The target is a DUF433 domain-containing protein from Flavobacteriia.

Target sequence: MDYKQYITLNSDRRFGKPIIIRTRITVFDVLNWLANGMTINEIIEDFPELNETQIKACLFYAADNKLNIIFKLNREINS

Starting nanobody, numbered sequentially along the chain: QVQLQESGGGLVQAGGSLRLSCAASGRTFLIKTMGWFRQAPGTEREFVAAISLSDGSTYYADSVKGRFTISIDKAKNTVYLQMNSLKPEDTAVYYCAASLTEFDIDLFNYWGQGTQVTVSS

Predicted complex (target, then binder):
């Protein structure tokens, strides 16, 4: 999934944290809810402006940023 | 996921004091912010005060600063609004509200049924 179409850093909302586009909901909010045991359906019930694709985009965003950390470490080691 | 129940409303004379309580139940460990809004007849619901459950930061509307104090008992998942120096314009239905996010006035998703506060002159 290309999460970049669903998530923006170029908002004056939430102090510039990554948010789901056209909402005030941060990637970190979604990750925290999932980690504390909310299902995707429960999140949508409470935040009906969200859909499953947007919520999954938050997971892909988090996974991609961990890969970027690994690539940064590899570049520093292999120089 | 979260239920809110207000109490403590009533009739009070101008210059008087009143303390509102709001108990949260359900999946209360998800709550990051609790607060109070109010609505007088024929007006939009307006923000009054909020408190962060993570660091205790408080937020107040300009109209109530210095007169109202929000506090929390985390063990009871209960937020309080101490209202001093009450004025007739404070007359409204007061709603407890909660959010699963850090404080943002637009992200309160859970609401109580409201409690009436009437300030007579």
């Amino acid at each position: 999934m290309d999460y970049k179409q669903y998530i923006t850093l170029n908002s004056d909302r939430r102090f510039g944290k990554p948010i789901i586009i056209r909402t005030r909901i941060t990637v970190f909010d979604v990750l925290n809810w999932l980690a504390n045991g909310m299902t995707i359906n429960e999140i949508i019930e409470d935040f009906p402006e969200l859909n499953e694709t947007q919520i999954k985009a938050c997971l892909f965003y988090a996974a991609d940023n961990k890969l970027n950390i690994i690539f940064k470490l590899n570049r520093e080691i292999n120089s | 996921q979260v239920q809110l129940q207000e109490s403590g409303g009533g009739l009070v004379q101008a210059g008087g004091s009143l303390r509102l309580s709001c108990a949260a139940s359900g999946r209360t460990f998800l709550i990051k912010t609790m607060g109070w809004f109010r609505q007088a007849p024929g007006t939009e619901r307006e923000f009054v005060a909020a408190i962060s459950l993570s660091d205790g930061s408080t937020y107040y509307a300009d109209s109530v600063k210095g007169r109202f104090t929000i506090s929390i008992d985390k063990a009871k998942n209960t937020v309080y609004l101490q209202m001093n120096s009450l004025k007739p314009e404070d007359t409204a239905v007061y709603y407890c509200a909660a959010s699963l996010t850090e404080f943002d006035i637009d992200l309160f998703n859970y609401w109580g049924q409201g409690t009436q506060v009437t300030v007579s002159s």

All structures and binding effects described here are computed predictions, not experimental measurements.

## Variant 1: F29M+L107P

The binder's F29, in CDR1, rests against target N36, while L107, in CDR3, lies against target R14 and R24. With F29M+L107P, the binder's hold is predicted to loosen, so the starting design remains the parent. The variant cannot be placed reliably. Proline may distort CDR3, but the two changes are not separated.

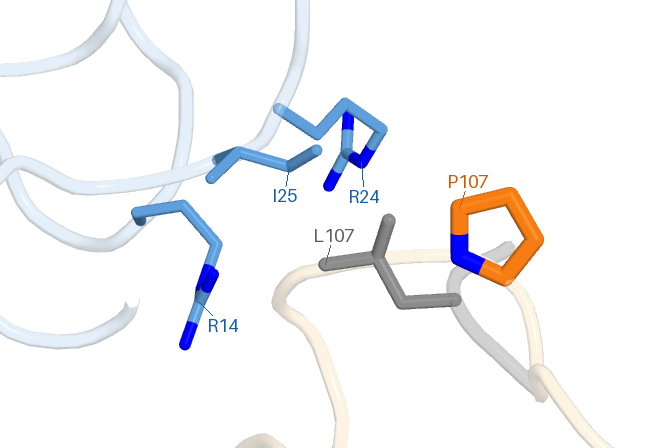
L107P overlaid on the parent's pose near target R14, R24 and I25, with the old side chain gray, the new one orange and target residues blue. In every panel, a dashed line is a polar contact in that particular model; the description keeps to bonds found in a majority of the models.

## Variant 2: K32Y+L100I

In CDR1, K32 grazes target N32. In CDR3, L100 nestles against target W33, M38 and F47, and its backbone hydrogen-bonds to W33. Predicted binding for K32Y+L100I is weaker than for the parent. No dependable pose emerges; isoleucine's earlier branching may fit this hydrophobic patch poorly, though the tyrosine could also be responsible.

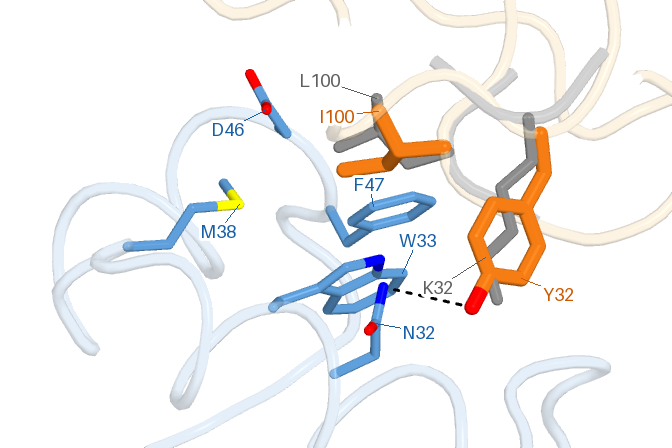
L100I and K32Y with target N32, W33, M38 and F47.

## Variant 3: F29W+T101R

F29W enlarges the ring beside target N36, and T101R replaces a CDR3 threonine touching target D29 and W33. Our model suggests that the pair hinders recognition. The pose is uncertain, and either larger side chain could crowd the interface.

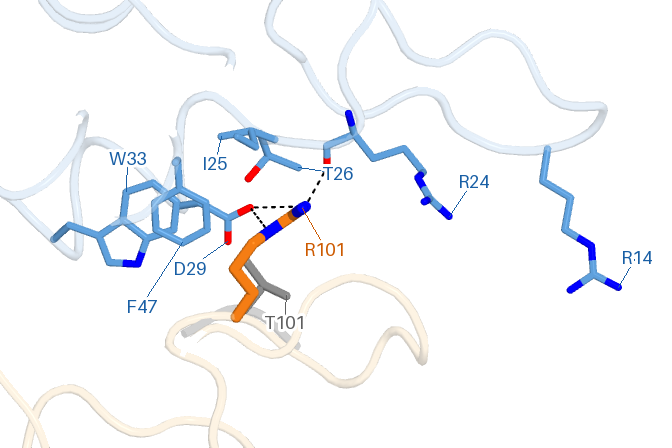
T101R among target R14, R24, D29, W33 and F47.

## Variant 4: L30I+L107V

The binder's L30, in CDR1, contacts target N36 and M38, and L107 meets target R14 and R24. With L30I+L107V, the grip is expected to slacken. Although no reliable structure results, both replacements branch near the backbone, hinting that shape matters as well as hydrophobicity.

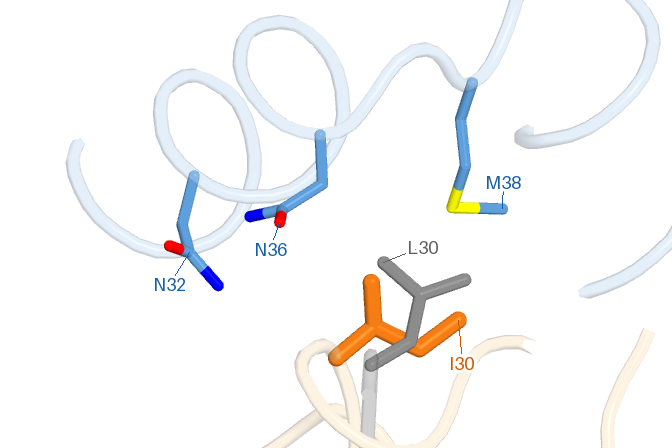
L30I beside target N32, N36 and M38.

## Variant 5: L30F+D104G

L30F alters the leucine against target N36 and M38. D104G removes a CDR3 side chain that touches target R14 and forms a salt bridge with R24. Computed binding falls far below the parent's, and the pose is unresolved. Losing an acid beside these arginines is a plausible cause, as is the added bulk at position 30.

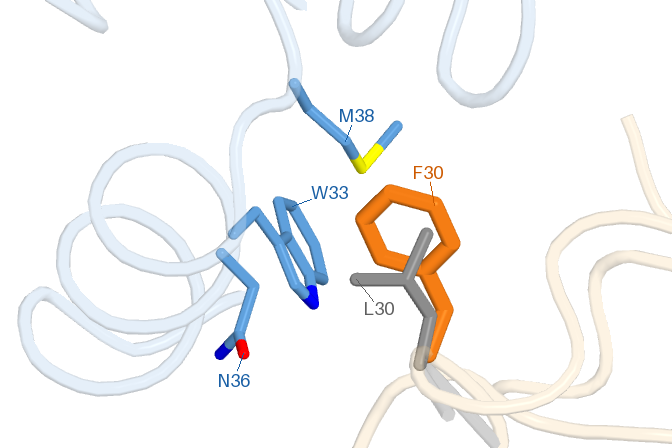
L30F overlaid on the parent's pose near target W33, N36 and M38.

## Variant 6: T101S

The binder's T101 sits against D29 and W33 on a target helix. Our model suggests that T101S enhances recognition, and this variant becomes the parent. Serine hydrogen-bonds to target D29, probably because shedding the methyl group lets the hydroxyl turn toward the carboxylate.

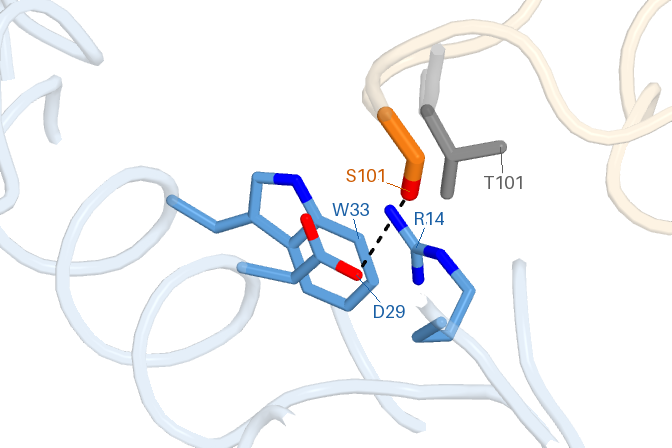
T101S with target R14, D29 and W33.

## Variant 7: D106R

D106, in CDR3, lies against target R24. Provided D106R is present, the hold is predicted to loosen sharply. The variant has no trustworthy pose, but repulsion is a likely explanation, since a positive charge replaces a negative one beside a target arginine.

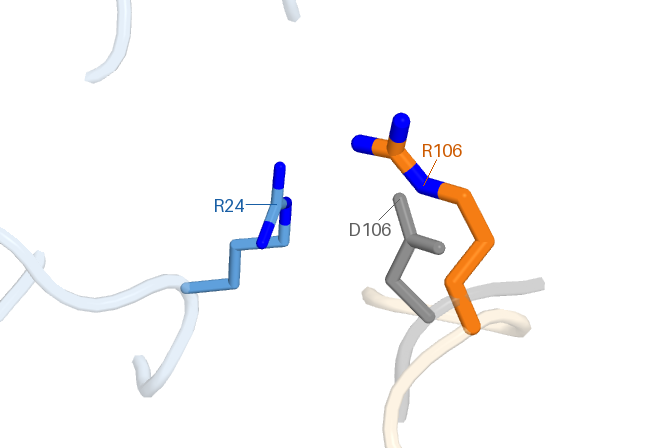
D106R next to target R24.

## Variant 8: S101N+D104W

The binder's S101 hydrogen-bonds to target D29, while D104 touches target R14 and pairs with R24. Predicted binding for S101N+D104W is much weaker than for the parent. The complex is poorly defined. Tryptophan cannot keep the salt bridge, and asparagine may be too large for serine's place.

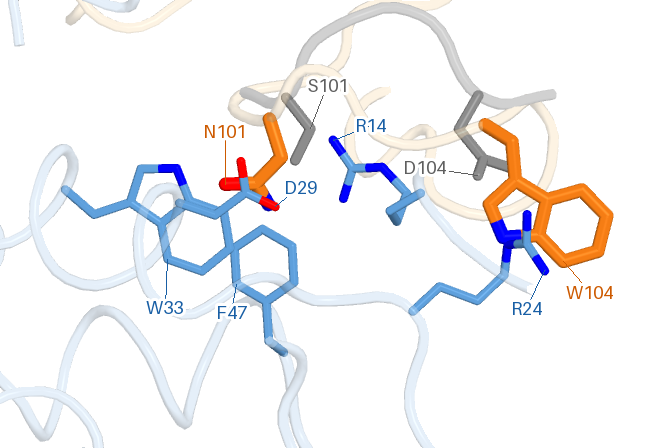
D104W and S101N overlaid on the parent's pose near target R14, R24, D29 and W33.

## Variant 9: R27I

R27, in CDR1, forms a salt bridge with target E42. Our model suggests that R27I impairs recognition. Isoleucine settles against target M38. The binder's Q1 trades its M38 contact for a hydrogen bond to target E45, and its N109 loses a hydrogen bond to the target D46 backbone. The new contacts apparently do not repay the lost charge pair.

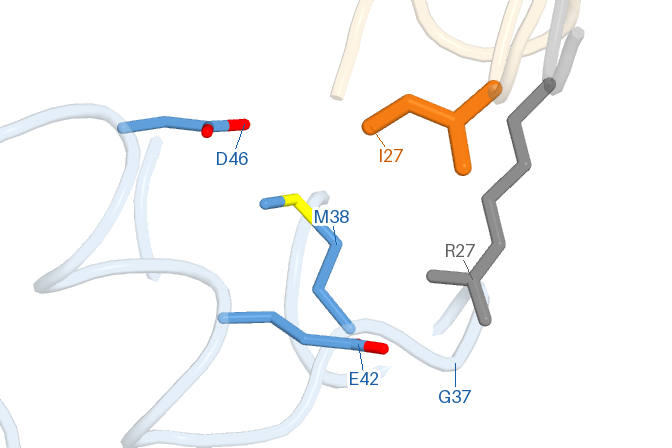
R27I with target G37, M38, E42 and D46.

## Variant 10: Y110R

Y110, in CDR3, leans on target D46 and hydrogen-bonds to it. With Y110R, the hold is expected to weaken. Arginine forms a salt bridge with D46, yet the binder's L100 loses contact with target F47, and its Q1 with target M38. The tyrosine ring may help seat the loop in a way that charge cannot.

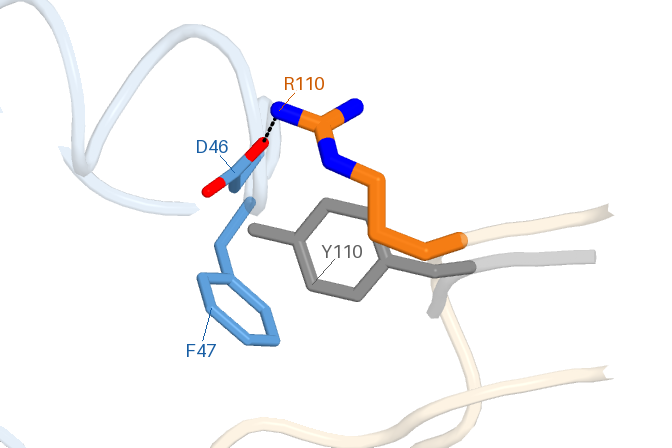
Y110R beside target D46 and F47.

## Variant 11: E102D+Y110D

E102, in CDR3, only brushes target R14, whereas Y110 hydrogen-bonds to target D46. Modelled binding for E102D+Y110D is far weaker than for the parent. D102 gains a salt bridge with target K17, but D110 brings a negative charge close to D46, and the binder's Q1 leaves target M38. Repulsion and loss of the ring probably dominate.

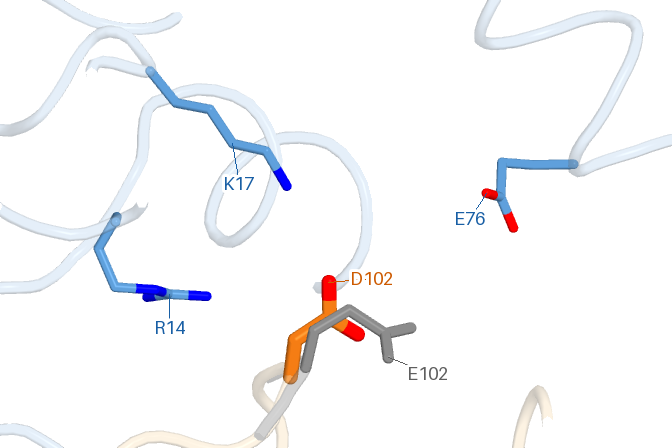
E102D with target R14, K17 and E76.

## Variant 12: S57I+S101V

S57, in CDR2, has no persistent target contact, while S101 hydrogen-bonds to target D29. Our model suggests that S57I+S101V greatly hinders recognition. I57 likewise makes no lasting contact, and the binder's Q1 loses target M38. V101 touches target D29 and W33 but has no hydroxyl for the carboxylate, making it the likelier cause.

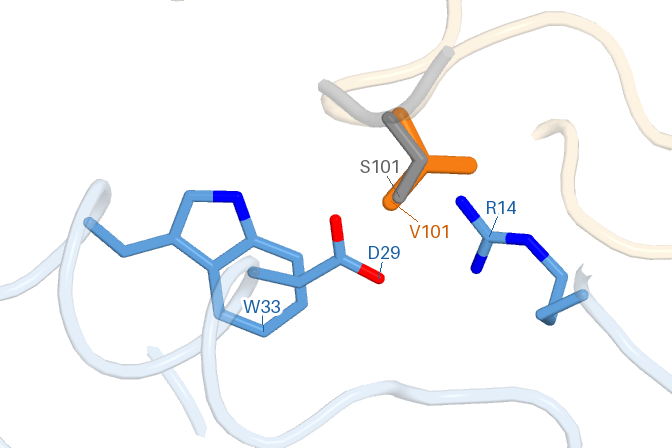
S101V near target R14, D29 and W33.

## Variant 13: D104A+Y110L

D104A+Y110L replaces the binder's acid paired with target R24 and its tyrosine bonded to target D46. The hold is predicted to loosen greatly. No reliable pose is found, and neither nonpolar replacement could preserve its predecessor's polar interaction.

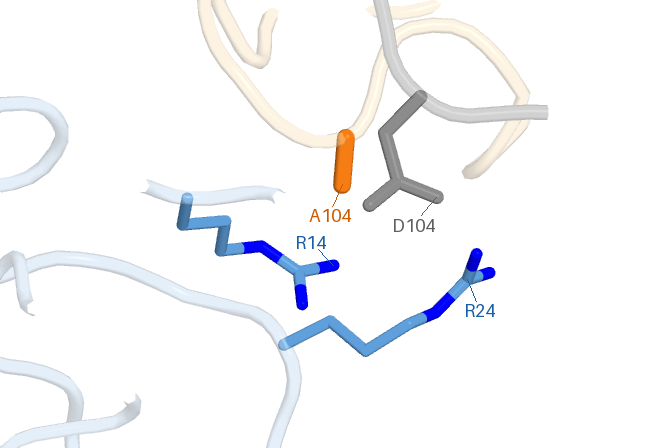
D104A beside target R14 and R24.

## Variant 14: F29Y+E102D

The binder's F29 rests on target N36, and E102 skims target R14. Predicted binding for F29Y+E102D is stronger than for the parent, and both changes are carried forward. Y29 keeps the N36 contact, while D102 lightly touches target R14 and K17. These contacts do not clearly explain the gain, although it supports attributing variant 11's decline to Y110D.

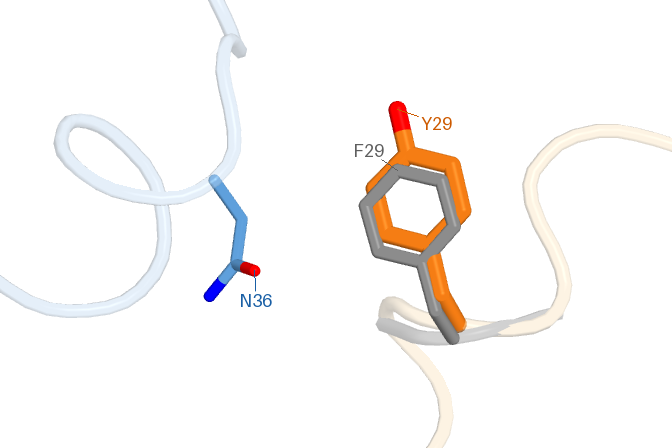
F29Y against target N36.

## Variant 15: Y29N+N109R

The binder's Y29 contacts target N36, and N109, in CDR3, lies against target F47. Our model suggests that Y29N+N109R improves recognition, making this the new parent. N29 hydrogen-bonds to N36, and R109 retains F47 while reaching target E49 for a salt bridge. Either polar pairing, or both, could account for the gain.

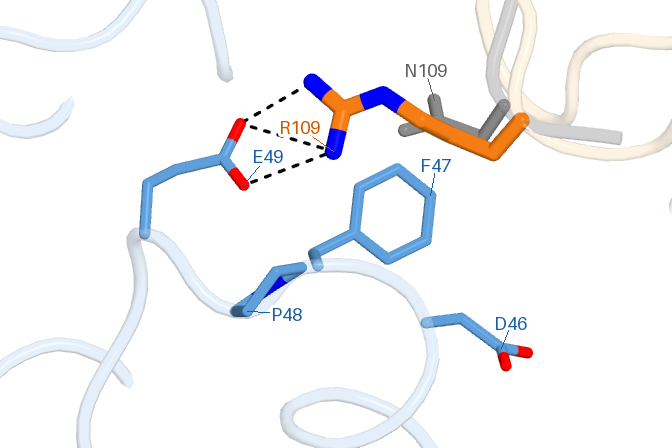
N109R with target D46, F47, P48 and E49.

## Variant 16: L30Y

The binder's L30 lies against target N36 and M38. With L30Y, the grip is expected to weaken greatly. Tyrosine keeps these contacts and hydrogen-bonds to the N36 backbone, but the binder's R27 loses its bond to the target G37 backbone. The ring may displace CDR1, consistent with the earlier declines when leucine was replaced here.

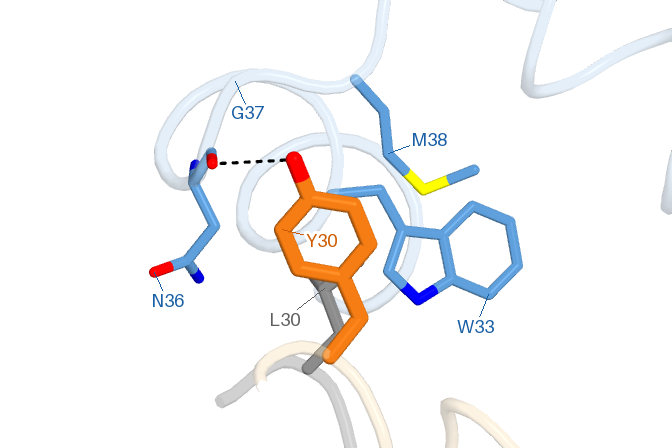
L30Y among target W33, N36, G37 and M38.

## Variant 17: S101V+R109V

The binder's S101 bonds to target D29, and R109 touches target F47 and pairs with E49. Computed binding for S101V+R109V is far below the parent's. V101 contacts target D29 and W33, and V109 keeps F47, but both polar links vanish. The binder's D102 also loses a salt bridge with target K17, while its Q1 meets target E42. Nonpolar contact seems a poor substitute.

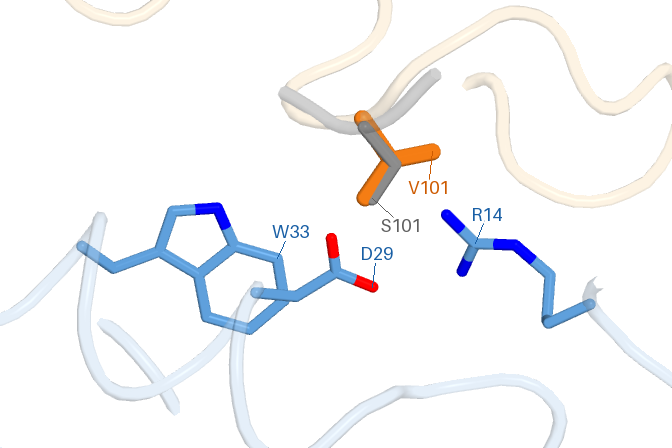
S101V with target R14, D29 and W33.

## Variant 18: L100H

The binder's L100 contacts target W33, M38 and F47, with a backbone hydrogen bond to W33. Our model suggests that L100H severely hinders recognition. Histidine preserves the W33 interactions but loses M38 and F47, while the binder's L30 comes to touch W33. A flat, polar ring probably fills this hydrophobic patch less well.

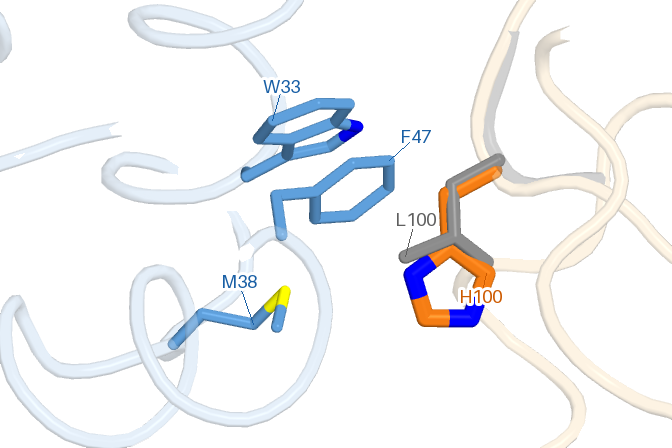
L100H beside target W33, M38 and F47.

## What the target favors

The best design is variant 15, carrying F29N+T101S+E102D+N109R. It has a confidently modelled interface and is predicted to bind far better than the starting nanobody.

Final sequence: QVQLQESGGGLVQAGGSLRLSCAASGRTNLIKTMGWFRQAPGTEREFVAAISLSDGSTYYADSVKGRFTISIDKAKNTVYLQMNSLKPEDTAVYYCAASLSDFDIDLFRYWGQGTQVTVSS

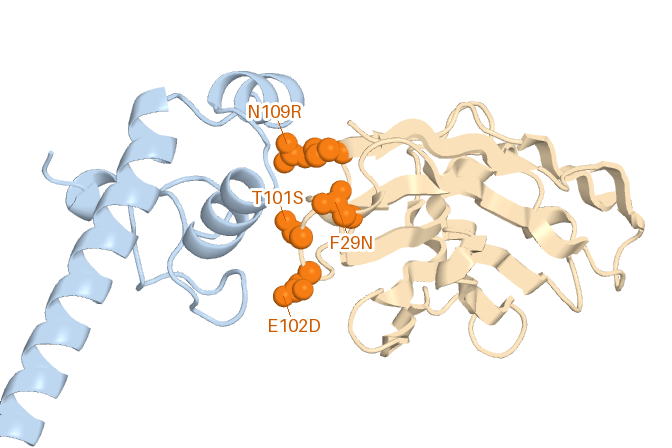
The final complex, with the target pale blue, the binder pale orange and side chains that differ from the start as orange spheres.

The predictions favor a hydrophobic center surrounded by matched polar groups, supplied mostly by CDR3. Leucine suits binder position 100, against target W33, M38 and F47, and position 30, against N36 and M38. Position 101 favors a small hydrogen-bond donor, serine, for target D29.

Facing the target's basic R14, K17 and R24, the predictions favor aspartates at binder positions 102, 104 and 106, with leucine at 107. Facing its acidic side, they favor arginine at 27 for E42, tyrosine at 110 for D46, and arginine at 109 for E49. Asparagine at 29 complements target N36. The preferences at 29, 102, 104, 107 and 109 rest only on paired changes and are less certain.

The predictions disfavor like charges beside target R24 or D46, nonpolar replacements for the polar partners, and rings in place of the leucines at 30 and 100. As Y110R and L30Y illustrate, a new salt bridge or hydrogen bond can accompany weaker predicted binding when neighboring contacts are lost.